The target was an IrrE N-terminal-like domain-containing protein from Chondromyces, possibly a single domain of the full protein.

Target sequence: MLTFTVACGAPPPPCPAGLTADPPRVQRLVAQLAEVPESAAILRRLPRGAPRVCFGRVPVSALTDDGVVLLDTASPDAEAAARLGHLALHAIAGSPAPHPGSPDCDAAVARALTLEARAFALELRLRRALGVTSIRYGFEEAYWQASPEAREPAILAWLTAHPSGGQGVDALGDGYRRRCEGR

The binder, a 66-residue minibinder, started as: MTRIYRVERKENFLKVYLSDGNFILLLRDPDSDEYYVANEYGSLEPVEKDGDTLTFEYDGEEFRIR

The site covered a helical stretch of the target from Pro23 to Glu35, helical Leu43 and Arg44, a loop from Leu46 to Pro51, and a strand carrying Arg52 and Val53. All structures and binding outcomes here were computer predictions, not measurements. Each design was made from the baseline, the best design up to that point, and compared with it.

The first design combined Y41K, S43G and P46D, and was predicted to be far less sticky toward the target than the start. In the binder, loop residue Tyr41 had rested against target Pro14, Cys15, Ala21 and Arg52, strand residue Ser43 had hydrogen-bonded to the backbone of target Gly49 and Pro51, and Pro46 had lain against target Arg48. The mutant could not be placed reliably, leaving the cause open.

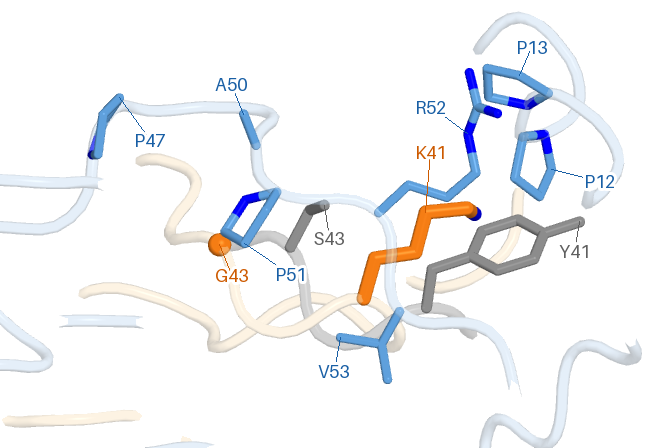
Y41K and S43G near target Pro51, Arg52 and Val53, with old side chains gray, new ones orange and target residues blue. Dashes in these pictures mark polar contacts in a single prediction; the discussion ignores those that don't recur across predictions.

With Y36W, predicted binding went down sharply. Binder Tyr36, on the fourth strand, had made no steady contact. Tryptophan only grazed target Arg44, while binder Leu27 lost its contact with that arginine. The larger ring may have disturbed the local fit.

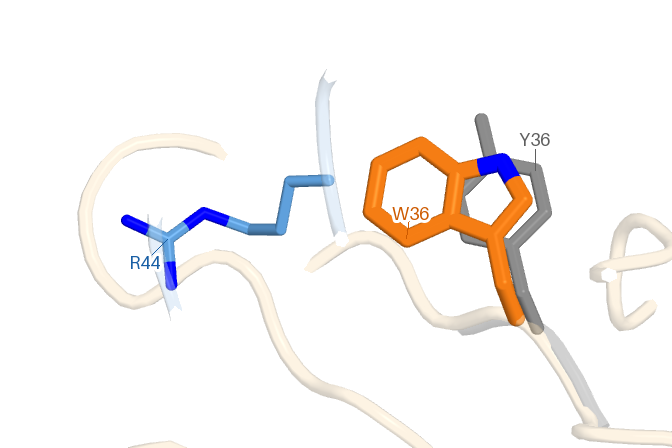
Y36W beside target Arg44.

N12Q, F23Y and S43Y together ranked far below the baseline in predicted binding. Binder Asn12, in a loop, had been marginal, but Phe23 on the third strand had lain across target Gln27, Arg28 and Ala31. Tyrosine added a hydroxyl there and a bulky ring at position 43. No dependable complex emerged to show which change mattered.

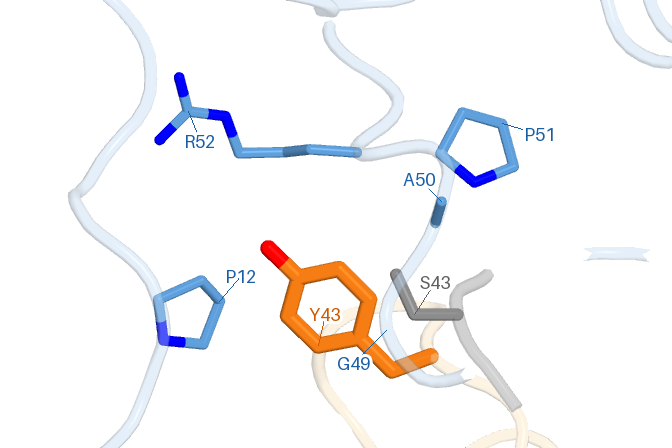
S43Y near target Gly49, Ala50, Pro51 and Arg52.

D20N, A38V and Y41K made the binder stickier in the prediction, and this design became the baseline. Binder Val38, on the fourth strand, kept alanine's backbone hydrogen bond to target Gln27 and added contact with Gln27 and Val30. Binder Lys41 gave up most of tyrosine's contacts but retained target Arg52 and the backbone pairing with Val53. Loop position 20 had no steady contact before or after. Elsewhere, binder Ser43 gained target Ala50, Leu27 lost target Arg44, and Asn39 lost its hydrogen bond to target Gln27. Extra nonpolar contact at 38 was a plausible contributor, though it was not isolated.

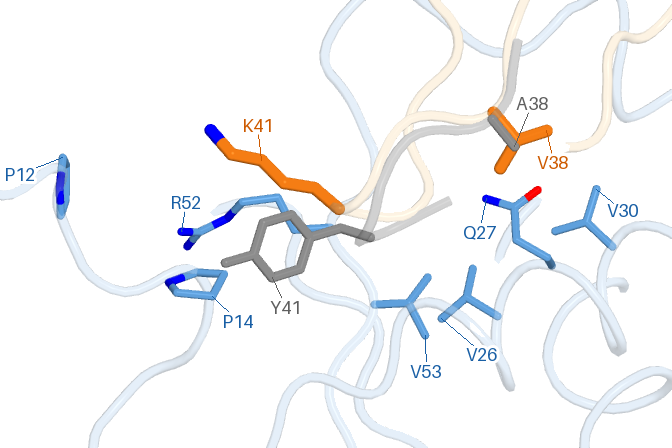
A38V and Y41K with target Gln27, Val30, Arg52 and Val53.

When I24M, S43V and P46E were introduced, expected binding fell steeply. Binder Ile24 had only skimmed target Gln27, while Ser43 and Pro46 had sat along the target loop. Valine removed the hydroxyl at 43 and added a branch, but without a trustworthy modelled complex the loss could not be assigned.

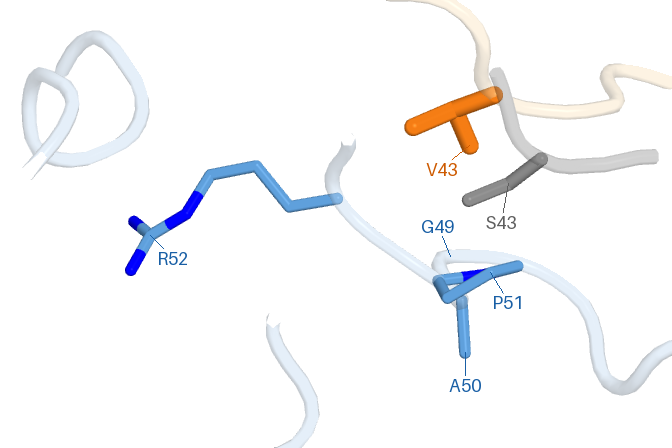
S43V near target Gly49, Ala50 and Pro51.

P46D alone was predicted to bind better than the baseline and was carried forward. Aspartate, on the binder's fifth strand, made lighter contact with target Arg48 than proline had, while binder Tyr36 gained contact with that arginine. A negative charge near Arg48 probably suited the site, although no salt bridge appeared in this design.

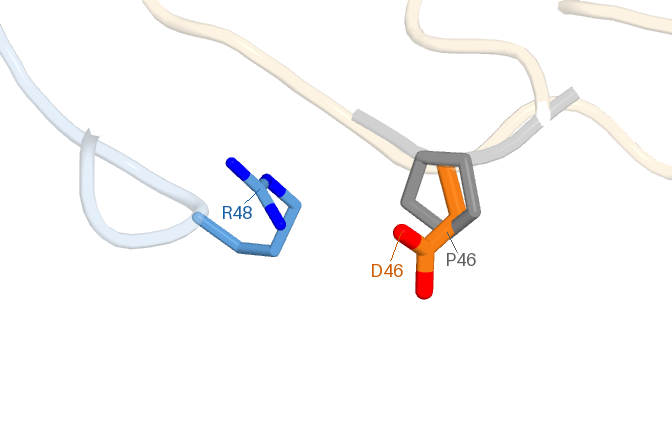
P46D beside target Arg48.

R28E, V38A and E40N left the binder far less sticky in the model. Binder Arg28 had just brushed target Arg44, and Glu40 had been similarly peripheral at target Pro23. Returning to alanine at 38 removed the methyl groups that had met target Gln27 and Val30. That may have contributed, but the mutant's position on the target was uncertain.

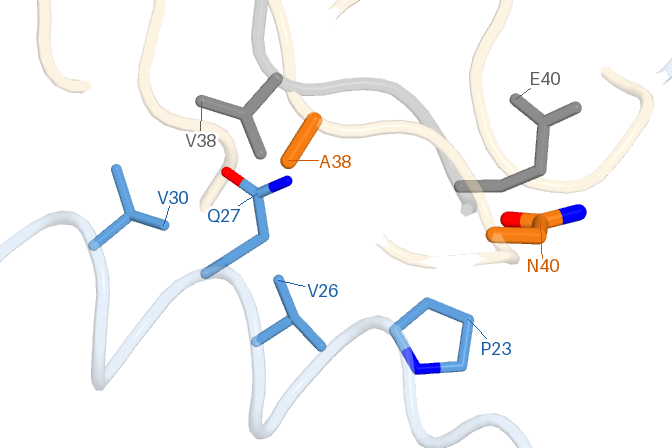
V38A and E40N near target Pro23, Gln27 and Val30.

With F23W, L27F and D46A, computed binding dropped a long way. These mutations enlarged the binder's ring over target Gln27, Arg28 and Ala31, put another ring where leucine had met target Leu43, and removed the charge near target Arg48. Crowding and lost attraction were both possible, with no credible complex to distinguish them.

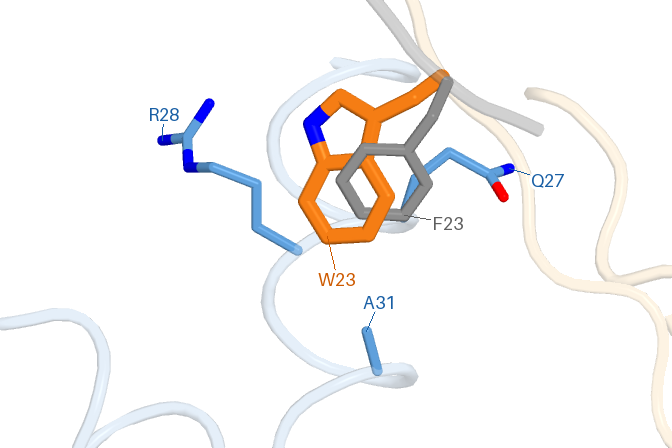
F23W laid onto the earlier design's pose, with target Gln27, Arg28 and Ala31.

N12Y came out about level with the baseline in predicted binding and was not kept. Binder Asn12 had touched target Ala40, and tyrosine reached Pro37 as well. Extra contact at this edge of the site apparently added little.

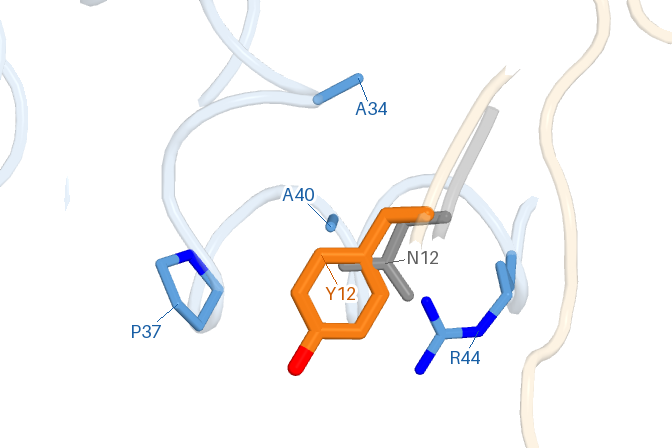
N12Y near target Pro37 and Ala40.

K15Y, F23Y and L25M were predicted to make the binder much less sticky. Binder Lys15, on the second strand, had scarcely reached target Ala31, while Phe23 and Leu25 both lay against it, with Leu25 also meeting target Val30. Three bulkier or longer side chains may have overfilled this patch, though the model found no convincing arrangement to confirm that.

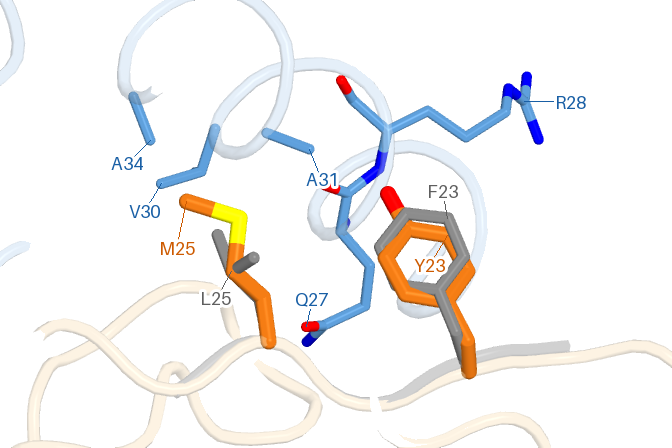
L25M and F23Y laid onto the earlier design's pose, with target Gln27, Arg28, Val30 and Ala31.

With S43G alone, predicted binding stayed about the same, and serine was retained. Glycine lost the binder's contacts with target Gly49 and Ala50 and the side-chain hydrogen bond to Pro51, yet kept the backbone pairing with Pro51. The hydroxyl therefore seemed dispensable. All three mutations of the first design had now been tolerated in other settings, suggesting that their effects depended on the surrounding sequence.

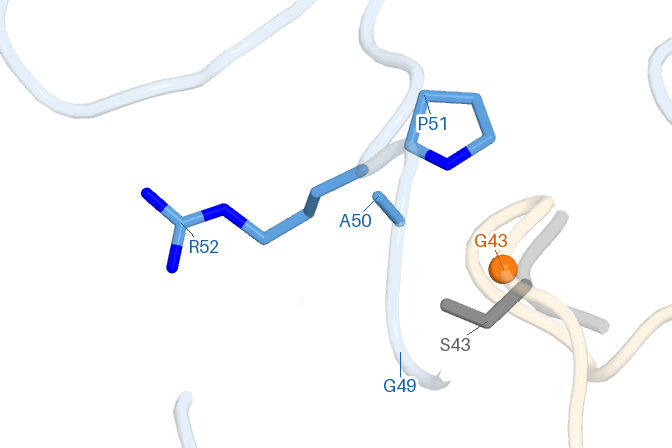
S43G near target Gly49, Ala50 and Pro51.

D29H fell far below the baseline in the predicted ranking. Binder Asp29, on the third strand, had rested against target Arg44, which histidine hardly reached. Binder Asn12 also lost target Ala40. Removing a negative charge beside the arginine was a likely cause, even though aspartate had formed no salt bridge.

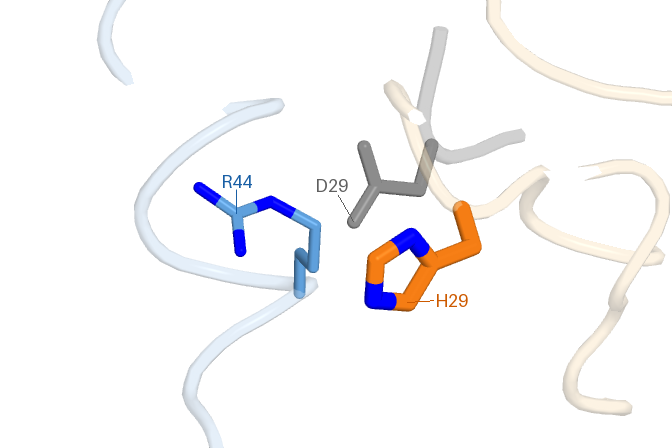
D29H beside target Arg44.

L25V, V38M and N39D together raised the binder's predicted stickiness, giving a new baseline. Binder Val25 preserved leucine's backbone hydrogen bond to target Gln27 and its contacts with Val30 and Ala31. Binder Met38 kept its own backbone bond and target Val30, trading side-chain contact with Gln27 for target Leu46. Binder Asp39 only grazed target Gln27, where asparagine had regained a backbone hydrogen bond. Binder Leu27 picked up target Ala34 and Arg44, Tyr36 also reached Arg44, and Asn12 lost target Ala40. A shorter side chain beside a longer, flexible one may have seated the sheet better, but the individual effects were not separated.

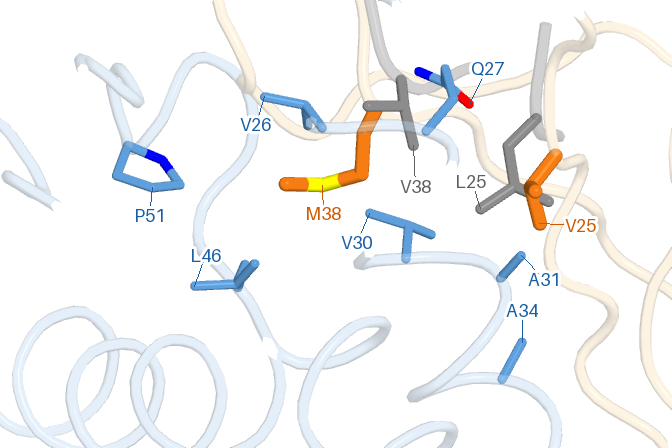
L25V and V38M with target Gln27, Val30, Ala31 and Leu46.

After R28D, E40Q and Y58D, expected binding went down heavily. In the baseline, binder Arg28 had a backbone hydrogen bond with target Arg44, Glu40 lay against target Pro23, and Tyr58, on the seventh strand, met target Gln27. The mutations reversed one charge, neutralized another and replaced a ring with an acid. With no reliable placement of the mutant, the contacts could not explain the loss.

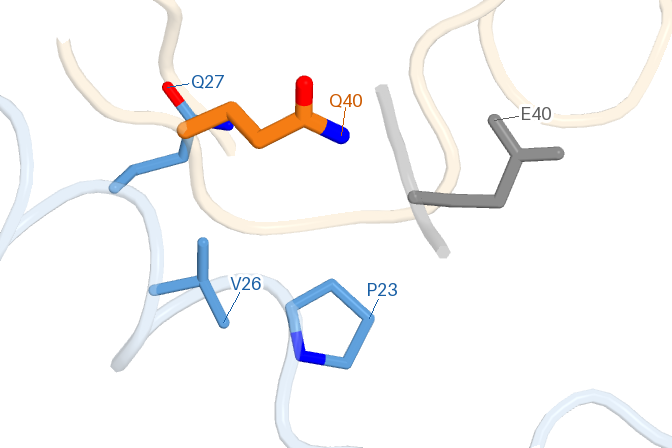
E40Q laid onto the earlier design's pose, with target Pro23, Val26 and Gln27.

F23I, S43A and D46W placed the design below the baseline in predicted binding. Binder Ile23 kept only a faint contact with target Gln27, losing Arg28 and Ala31. Binder Trp46 lay against target Arg48 but could not make the salt bridge that Asp46 had by then formed. Binder Ala43 lost the hydroxyl's hydrogen bonds while keeping its other contacts. Binder Ile24 gained target Gln27, Tyr58 lost it, and Asn22 lost target Pro24. Since glycine had been tolerated at 43, positions 23 and 46 were the likelier causes.

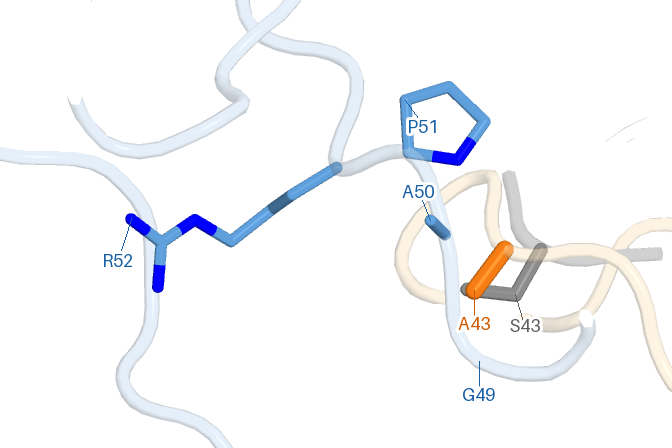
S43A near target Gly49, Ala50 and Pro51.

The best design overall carried D20N, L25V, A38M, N39D, Y41K and P46D. It was predicted to bind far better than the start, with a confidently modelled interface.

Final sequence: MTRIYRVERKENFLKVYLSNGNFIVLLRDPDSDEYYVMDEKGSLEDVEKDGDTLTFEYDGEEFRIR

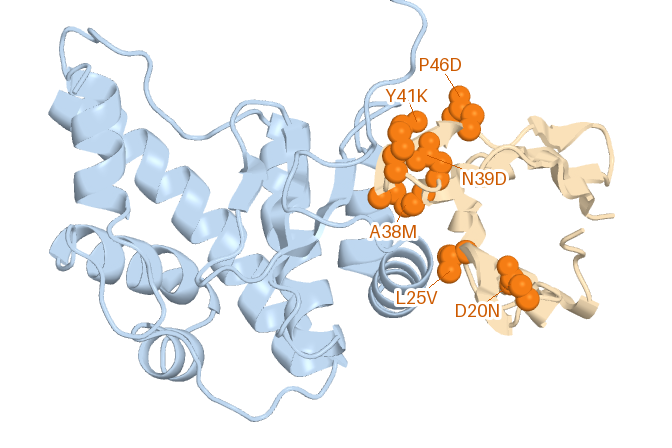
The final complex, with the target pale blue, the binder pale orange and side chains that differ from the start as orange spheres.

The predictions favored a binder that covered the target's helical surface with nonpolar side chains: Phe23 over Gln27, Arg28 and Ala31, Val25 at Val30 and Ala31, Leu27 at Ala34, Leu43 and Arg44, and Met38 between Val30 and Leu46. Binder Phe13 covered target Ala34 and Glu35, and Lys10 formed a salt bridge with Glu35, though neither was varied. Backbone hydrogen bonds ran from binder positions 25 and 38 to target Gln27, and from 41, 43 and 44 to target Val53, Pro51 and Gly49–Ala50, respectively. Small residues, serine or glycine, suited position 43.

Near the target's arginines, the predictions favored binder Asp29 at Arg44, Asp46 at Arg48, and Tyr36 touching both. The clearest mutations to avoid were Y36W and D29H, each strongly unfavorable alone. Replacing binder Phe23 or Arg28, or enlarging position 43, also looked risky, but those changes were only seen alongside others.